# Fitting a nanobody to a DUF4111 protein

A tryptophan sits in a surface loop of this target, a DUF4111 domain-containing protein from Actinomycetes, flanked by an arginine and a proline. Nearby are helices mixing acidic and hydrophobic side chains. A script picks swaps in a nanobody aimed at this site, and each round is compared with the parent sequence, the best design so far. All structures and binding effects here come from computation rather than experiment.

Target: MGAQPDANTEAAPIARAVADVLGDDLAGLYLYGSAVTGGLRHDSDIDLFAVVRSSLGSEVRKALADVLLRISGRWPRSGPARPVELTVVVRGELVPWRFPPRTDFVYGEWLRAEFEQGDLPTPAEDPDLTILATMVRDCSSTLFGPPAARLVDPVPASDLLRAIVAGLPELIGSVRGDERNVVLTLARMWVTAESGVVVSKADAAEALVTRLPPEQATVLRLAQAGYLGEVTDEWTHRGAELDSFVTYAEQQIMDAVQASG

Starting nanobody: QVKLEESGGGLVQAGGSLRLSCAASGRDFDRALFGWFRQTPGKERELVAAIDGLDGMKHYADSVKGRFTISRDNAKSTVYLQMNSLKPEDTAVYYCAAVQGSFSKRYWGPGTQVTVSS

Computed backbone of the complex, before any changes:
């Protein structure tokens, strides 16, 4: 029912390999994403978040790269191995919280060619890590170390809202072809902006659907039903409804950000 | 950020051919992973073909192996799907998708309709 037992079993060998490379520097390792919120589907990635005590040295980066190239499956998945995504953050970026936070190391299949050439990511500021750290703190499965809340301070509402606002233009610009995801992500951003706490897509939709005008509620209900697998949502002839929803949701998010700030 | 737009769909007789194009914009086209997916009414999207990197591996769904070919042209920032020996069951909306950037961002095009008449 929950994804936790099956997902943790699939993630365990990957987590062990990563933990072996990171050694005593590893403070915590967490599974997040669809594995935690809805269970692993055939095409799902394994999404990992690692907290380390200090920035990785070059030998550790190389060892980690070698392991990940070996164990991560290619995207999209065509074999038994799943694509692995790993984000590594130094604890000092998270406790005390700093904005914008910095990643120390990132692996994903879009980086495979660079990794194979030995061109590894360097530490970088990434405001989107703000939302990720909040999700990991609030909704993750612990694979190693203490619960994530011990290694990630509560993210200040102002920083969370800045990250939400920064992400809106790209999200809105990509609605066609990605309708279910964009509608639900806007709902999540809206509830998060109002409450200061990151909620799941399902919880956000449930919270908003009874508050929306009928036209807007219809769009959200369709996306919610598609997400829950209750219907196969079809969007081809709903462009005007979608545009109206997107405009409405964007305004509500911006209003909530101003009221909170 | 990657923005995608498909073209080349249309109506074709069974046994015919179509070539779909996916125009991509964004600074990191060469680093993005691309796939073609399709969706028939009442069903979830399914993988058709995927390609990574300049000389990356190509993957195909069993139902299209030997008939479809994916390719990319980095100079034109475009991914292609050559579809030969088309069958009525290939009728679907075809979507280009990309994975790029931190935290597994997925980008989708708006889709292009392919209809194969018997």
């Amino acid at each position: 029912m929950g994804a936790q037992p099956d997902a943790n079993t699939e993630a365990a060998p990957i987590a062990r390999a990563v933990a072996d490379v990171l050694g005593d520097d590893l403070a915590g390792l967490y599974l997040y994403g669809s594995a935690v919120t809805g269970g692993l589907r055939h095409d799902s990635d394994i999404d990992l978040f690692a907290v380390v005590r200090s920035s990785l040295g070059s030998e550790v980066r190389k060892a980690l790269a070698d392991v990940l190239l070996r164990i991560s499956g290619r995207w999209p998945r065509s074999g038994p191995a799943r694509p692995v995504e790993l984000t590594v953050v130094v604890r000092g970026e998270l406790v005390p919280w700093r904005f914008p936070p910095r990643t120390d190391f990132v692996y994903g299949e879009w980086l495979r060619a660079e990794f194979e050439q030995g061109d590894l990511p360097t530490p970088a500021e990434d405001p989107d890590l703000t939302i990720l750290a909040t999700m990991v703190r609030d909704c993750s499965s612990t694979l190693f170390g203490p619960p994530a809340a011990r290694l990630v301070d509560p993210v200040p509402a102002s920083d969370l809202l800045r990250a939400i606002v920064a992400g809106l233009p790209e999200l809105i610009g990509s609605v066609r072809g990605d309708e279910r995801n964009v509608v639900l992500t806007l709902a999540r951003m809206w509830v998060t902006a109002e409450s200061g706490v990151v909620v799941s897509k399902a919880d956000a939709a449930e919270a908003l659907v009874t508050r929306l005008p009928p036209e807007q509620a219809t769009v959200l209900r369709l996306a919610q039903a598609g997400y829950l697998g209750e219907v196969t949502d079809e969007w081809t002839h709903r462009g005007a409804e979608l545009d109206s929803f997107v405009t409405y949701a964007e305004q509500q998010i911006m209003d909530a950000v101003q009221a909170s700030g | 950020q990657v923005k995608l737009e498909e073209s080349g769909g249309g109506l074709v007789q069974a046994g015919g051919s179509l070539r779909l194009s996916c125009a991509a914009s964004g600074r990191d086209f060469d680093r993005a992973l691309f796939g073609w997916f399709r969706q028939t009414p009442g069903k979830e999207r399914e993988l058709v073909a995927a390609i990574d990197g300049l000389d990356g591996m190509k993957h195909y769904a069993d139902s299209v192996k030997g008939r479809f070919t994916i390719s990319r042209d980095n100079a034109k920032s475009t991914v292609y799907l050559q579809m030969n020996s088309l069958k009525p069951e290939d009728t679907a909306v075809y979507y280009c998708a990309a994975v790029q950037g931190s935290f597994s961002k997925r980008y989708w095009g708006p889709g292009t309709q392919v209809t194969v008449s018997s």

Numbering runs sequentially along each chain, without an antibody scheme. Swaps are always in the binder.

## Round 1: F34→I + Y107→A

Q: In CDR1, F34 grazes target W75. In CDR3, Y107 packs against target E170 and hydrogen-bonds to it. What if both shrink?

A: Predicted binding is far weaker, with no reliable pose, so the parent stays. Alanine cannot replace the tyrosine's contacts, though changing F34 could also disturb the fold.

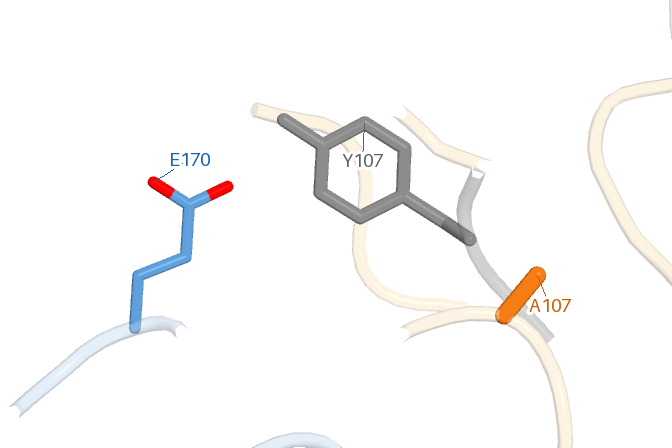
Y107→A overlaid on the parent's pose near target E170, with the old side chain gray, the new one orange and target residues blue. These views use one predicted model apiece and draw its polar contacts as dashes; the description keeps to bonds found in a majority of the models.

## Round 2: D52→E + Q100→G

Q: D52 in CDR2 forms a salt bridge with target R74, while Q100 in CDR3 brushes target W110. How do a longer acid and a glycine fare?

A: The pair is predicted to be beneficial and joins the parent. E52 keeps the bridge, and G100 still only brushes W110. The contacts leave the gain unexplained, though extra reach or loop flexibility might help.

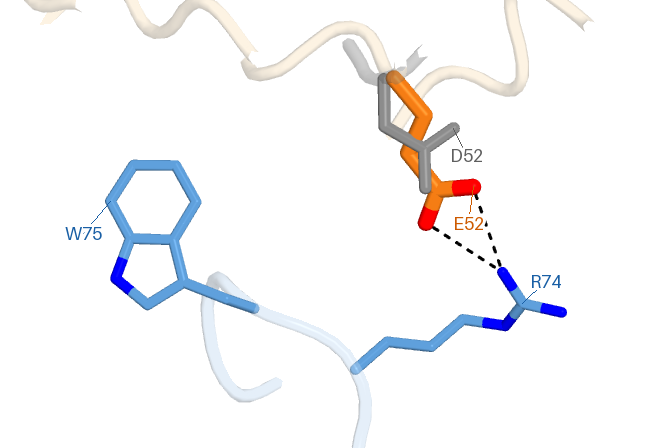
D52→E beside target R74 and W75.

## Round 3: F103→S + Y107→F

Q: F103 in CDR3 lies against target T87, D126, D128, L129 and L132, and Y107 bonds to target E170. What follows from trading one's ring for a hydroxyl and removing the other's hydroxyl?

A: The change is predicted to be strongly deleterious and is dropped. No confident placement emerges, and lost packing, a lost hydrogen bond or both could be responsible.

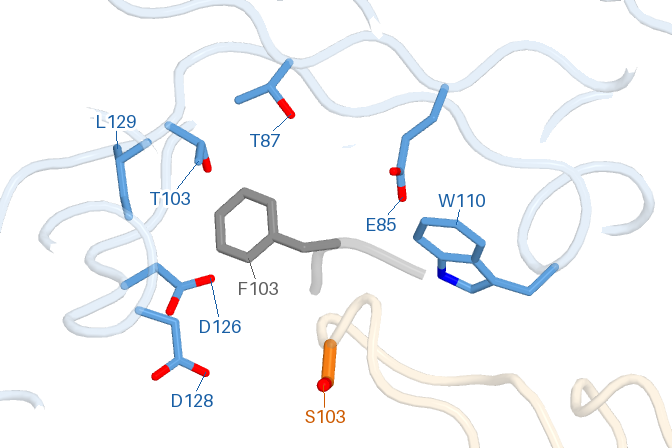
F103→S overlaid on the parent's pose among target E85, T87, W110, D126, D128 and L129.

## Round 4: R31→K + R106→M

Q: R31 in CDR1 forms salt bridges with target E114 and D119. R106 in CDR3 pairs with target D45 and rests on W75. What does replacing both arginines do?

A: Predicted binding is stronger, and both swaps carry forward. K31 still packs on E114 and bridges to D119, while M106 merely skims target D178. Binder M57 and H59 gain packing on target R74 and P76, so better seating of CDR2 may outweigh the lost bridges.

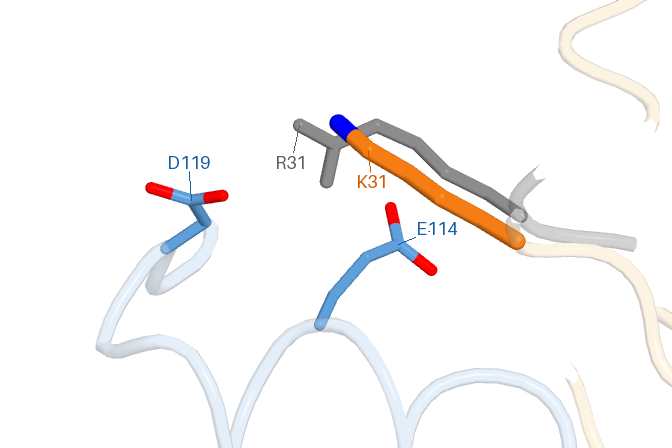
R31→K with target E114 and D119.

## Round 5: L54→R + F103→L

Q: L54 in CDR2 leans on target A113 and Q117, and F103 on target D128 and L132. How do arginine and leucine compare?

A: The result is predicted to be neutral, leaving the parent unchanged. R54 hydrogen-bonds to Q117. L103 moves over to target W75, P83, E85 and W110, bonding to E85 through its backbone. Old contacts seem to be traded for equivalent ones.

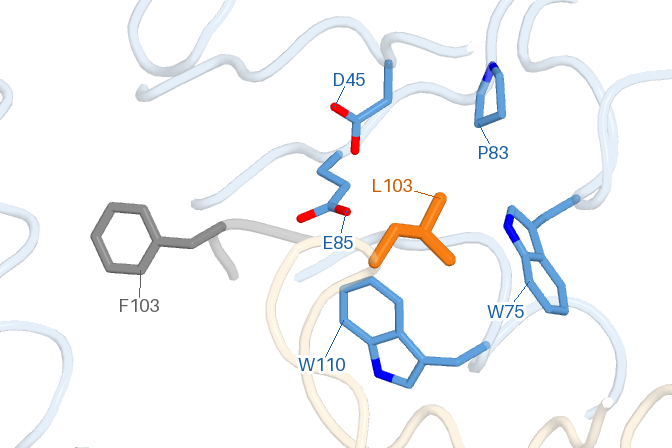
F103→L near target D45, W75, P83, E85 and W110, with the old binder overlaid on the new pose.

## Round 6: V99→Y + S102→I

Q: Within CDR3, V99 packs on target W75 and S102 hardly reaches target E85. What does added bulk do?

A: Predicted binding is about the same, and neither swap is kept. Y99 hydrogen-bonds to target D45 and packs on W75, E109 and W110, while I102 makes only glancing contacts. Losing the bridge from binder K31 to target D119, and F103's packing on D128, may cancel the gains.

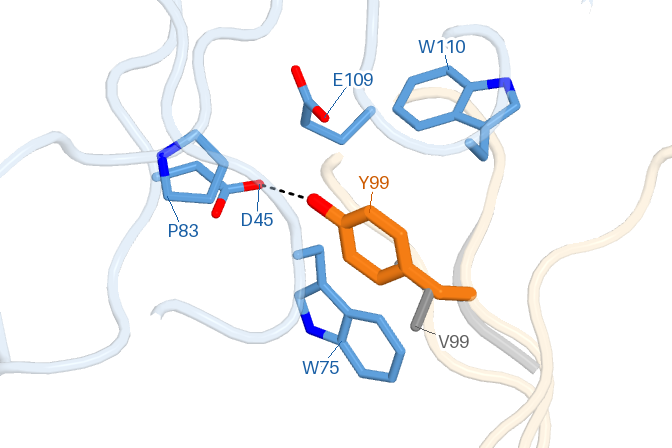
V99→Y among target D45, W75, P83, E109 and W110.

## Round 7: S102→I + S104→R

Q: S102 grazes target E85, and its CDR3 neighbor S104 hydrogen-bonds to that acid. What happens when both serines grow?

A: This pair is predicted to be highly deleterious, yields no dependable pose and is discarded. Isoleucine was tolerated in round 6, so suspicion falls on arginine, which may be too large here despite its complementary charge.

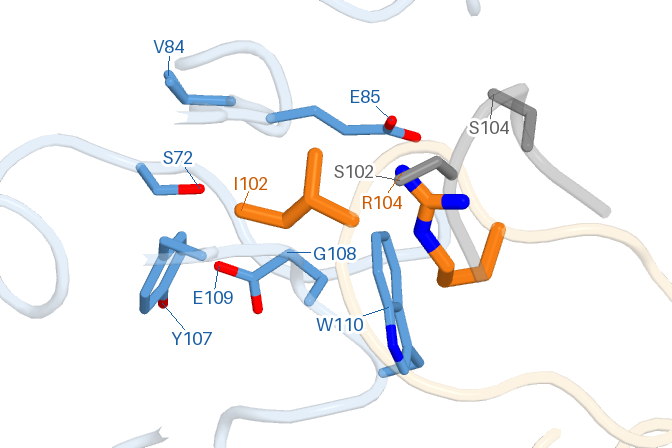
S102→I + S104→R overlaid on the parent's pose near target E85, Y107, G108, E109 and W110.

## Round 8: E52→D + K58→T

Q: E52 bridges to target R74 but also lies near the like-charged E109 and E116. K58, also in CDR2, has no consistent target contact. How do shorter side chains perform?

A: Predicted binding is much weaker, with an uncertain pose, so the parent stands. Glutamate's reach may matter in this background, but aspartate formed the bridge in the starting design, and K58→T could be responsible.

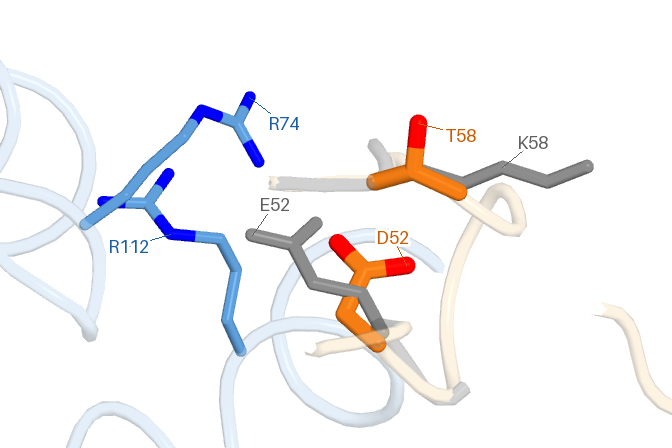
E52→D + K58→T overlaid on the parent's pose by target R74 and R112.

## Round 9: S102→I + F103→L

Q: S102 sits at the edge of target E85, and F103 rests on target D128 and L132. What do adjacent branched hydrophobes do?

A: Together they are predicted to be beneficial, and both enter the parent. I102 packs against target V106, D128, L129 and L132. L103 covers D128, I131, L132 and M135, and its backbone bonds to E85, while binder S104 loses its bond there.

Each swap appeared earlier in a neutral pair. They probably cooperate, covering this hydrophobic patch better together.

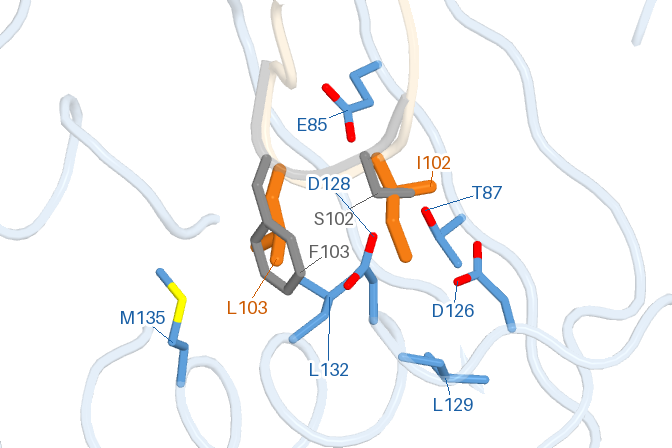
S102→I + F103→L against target E85, T87, D126, D128, L129, L132 and M135.

## Round 10: G53→S + V99→Y

Q: G53 in CDR2 just brushes target A113, and V99 sits on target W75. How do serine and tyrosine fare?

A: Predicted binding is weaker, so both are dropped. S53 adds no real contact. Y99 bonds to target D45 and packs on W75 and W110, but binder K31 loses target D119 and L103 loses its bond to E85. The ring may nudge the loops out of place.

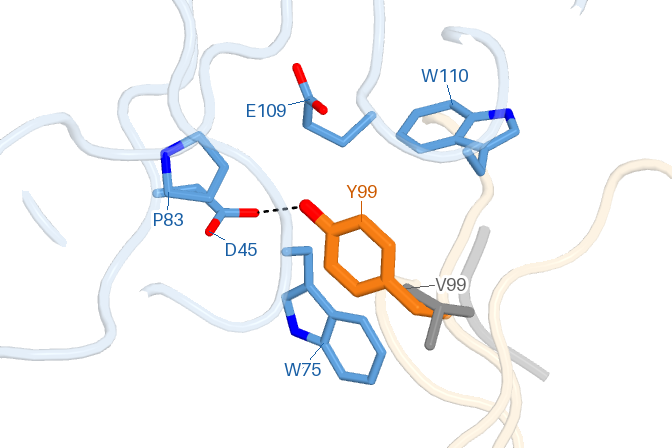
V99→Y beside target D45, W75, P83, E109 and W110.

## Round 11: G56→I + V99→Y

Q: G56 in CDR2 has no lasting target contact, while V99 packs on target W75. What if isoleucine accompanies the tyrosine?

A: The combination is predicted to be deleterious and is set aside. I56 finds no partner, Y99 repeats its contacts, and the same K31 and L103 interactions disappear. Tyrosine is the common suspect, perhaps fitting less well alongside the I102 and L103 pair than it did in round 6.

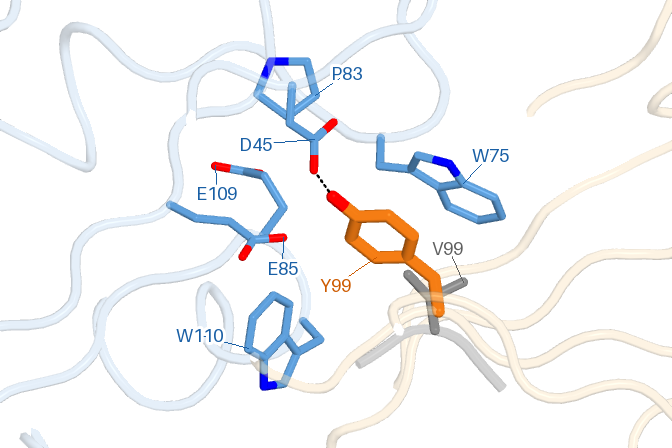
V99→Y with target D45, W75, P83, E85, E109 and W110.

## Round 12: A50→L + G53→I

Q: In CDR2, A50 packs on target P76 and G53 skims target A113. What comes of enlarging both?

A: Predicted binding is far weaker, and the parent remains. L50 reaches target W75 as well as P76, but I53 has no stable contact. Binder M57 leaves target R74, and binder D55 approaches the like-charged E116, suggesting that the bulk displaces CDR2.

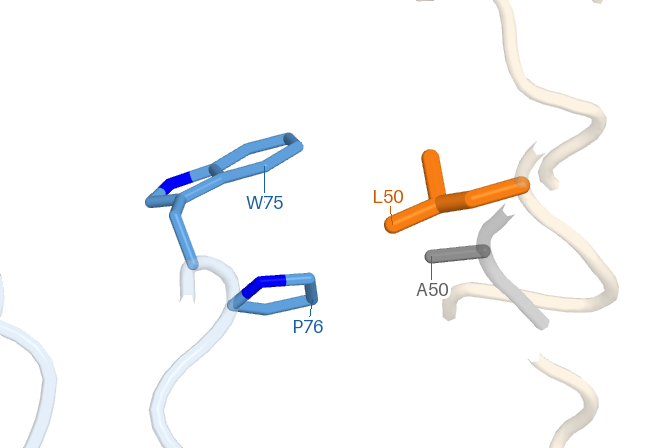
A50→L next to target W75 and P76.

## Round 13: L33→F + G101→L

Q: L33 in CDR1 packs on target W75 and W110, and G101 in CDR3 lightly touches target E85 and W110. How do larger hydrophobes do?

A: They are predicted to be strongly deleterious and are not kept. No trustworthy pose results, so crowding around the tryptophans is only a guess.

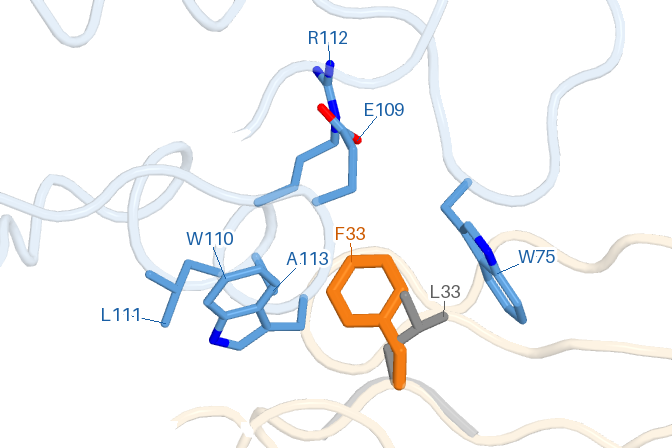
L33→F overlaid on the parent's pose near target W75, E109, W110, L111, R112 and A113.

## Round 14: I102→L + S104→G

Q: I102 packs on target V106, D128, L129 and L132, while S104 now only grazes target D47 and E85. What do leucine and glycine change?

A: The pair is predicted to be neutral, so the parent holds. L102 packs on target D126, D128 and L129, and G104 has no steady contact. Binder L103 loses its backbone bond to E85, so that bond appears dispensable here and cannot alone explain rounds 10 and 11.

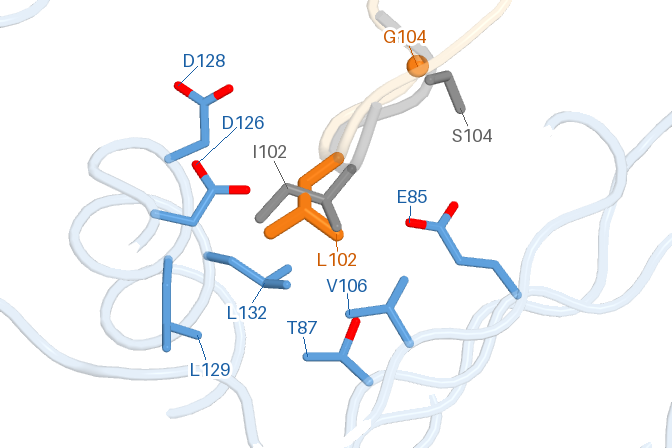
I102→L + S104→G near target E85, T87, V106, D126, D128, L129 and L132.

## Round 15: A50→W + G101→H

Q: A50 rests on target P76, and G101 brushes target E85 and W110. What happens with a ring at each position?

A: Predicted binding is much weaker, with no convincing placement, and both swaps are dropped. Either ring may need more room than the site offers.

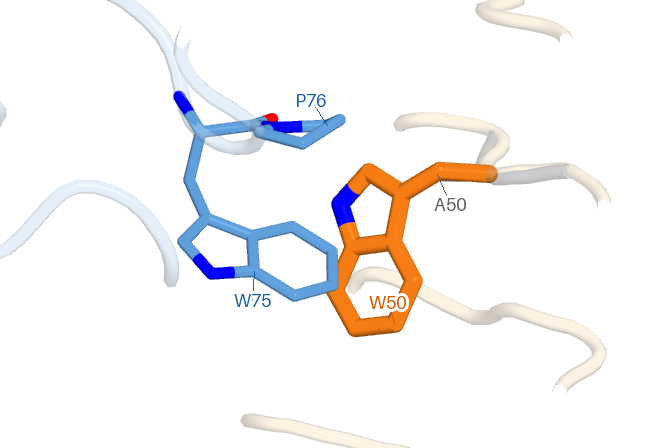
A50→W overlaid on the parent's pose at target W75 and P76.

## Round 16: G100→T + G101→E

Q: Both CDR3 glycines lightly touch target W110, and G101 also grazes E85. What does giving them side chains do?

A: The change is predicted to be highly deleterious, the pose is uncertain, and the parent stays. Glutamate may be repelled by target acids, but size or backbone shape would better explain why leucine and histidine at 101 also accompany large predicted losses.

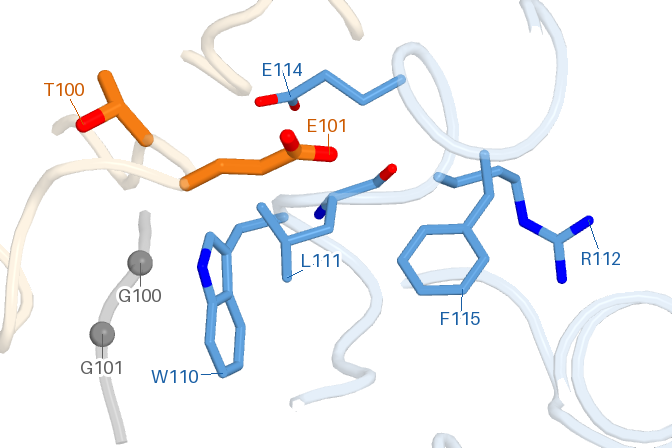
G100→T + G101→E overlaid on the parent's pose near target W110, L111, R112, E114 and F115.

## The resulting design

The best design comes from round 9 and carries R31→K + D52→E + Q100→G + S102→I + F103→L + R106→M. Its predicted binding is far stronger than the starting nanobody's, with a confidently modelled interface.

Final nanobody: QVKLEESGGGLVQAGGSLRLSCAASGRDFDKALFGWFRQTPGKERELVAAIEGLDGMKHYADSVKGRFTISRDNAKSTVYLQMNSLKPEDTAVYYCAAVGGILSKMYWGPGTQVTVSS

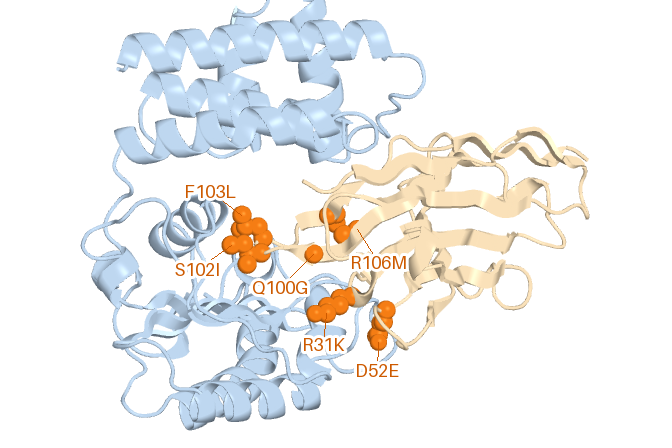
The whole final complex, with the target pale blue, the binder pale orange and side chains that differ from the start as orange spheres.

## What this target wants

The predictions favor branched hydrophobes at binder 102 and 103, covering the target patch of V106, L129, I131, L132 and M135. Around target W75, P76 and W110, they favor compact packing from binder L33, A50 and V99, with glycines at 100 and 101 and a small residue at 104.

Favored charge pairs link binder E52 to target R74, K31 to D119 and K105 to D128. The binder's framework adds support, with Y95, W108 and P110 lying on the target loop from R176 to D178.

The predictions argue against bulk at binder 33, 50, 53, 101 or 104, tyrosine at 99, serine at 103, and replacing F34 or Y107. Every swap was tested in a pair, so these warnings about single positions remain inferences.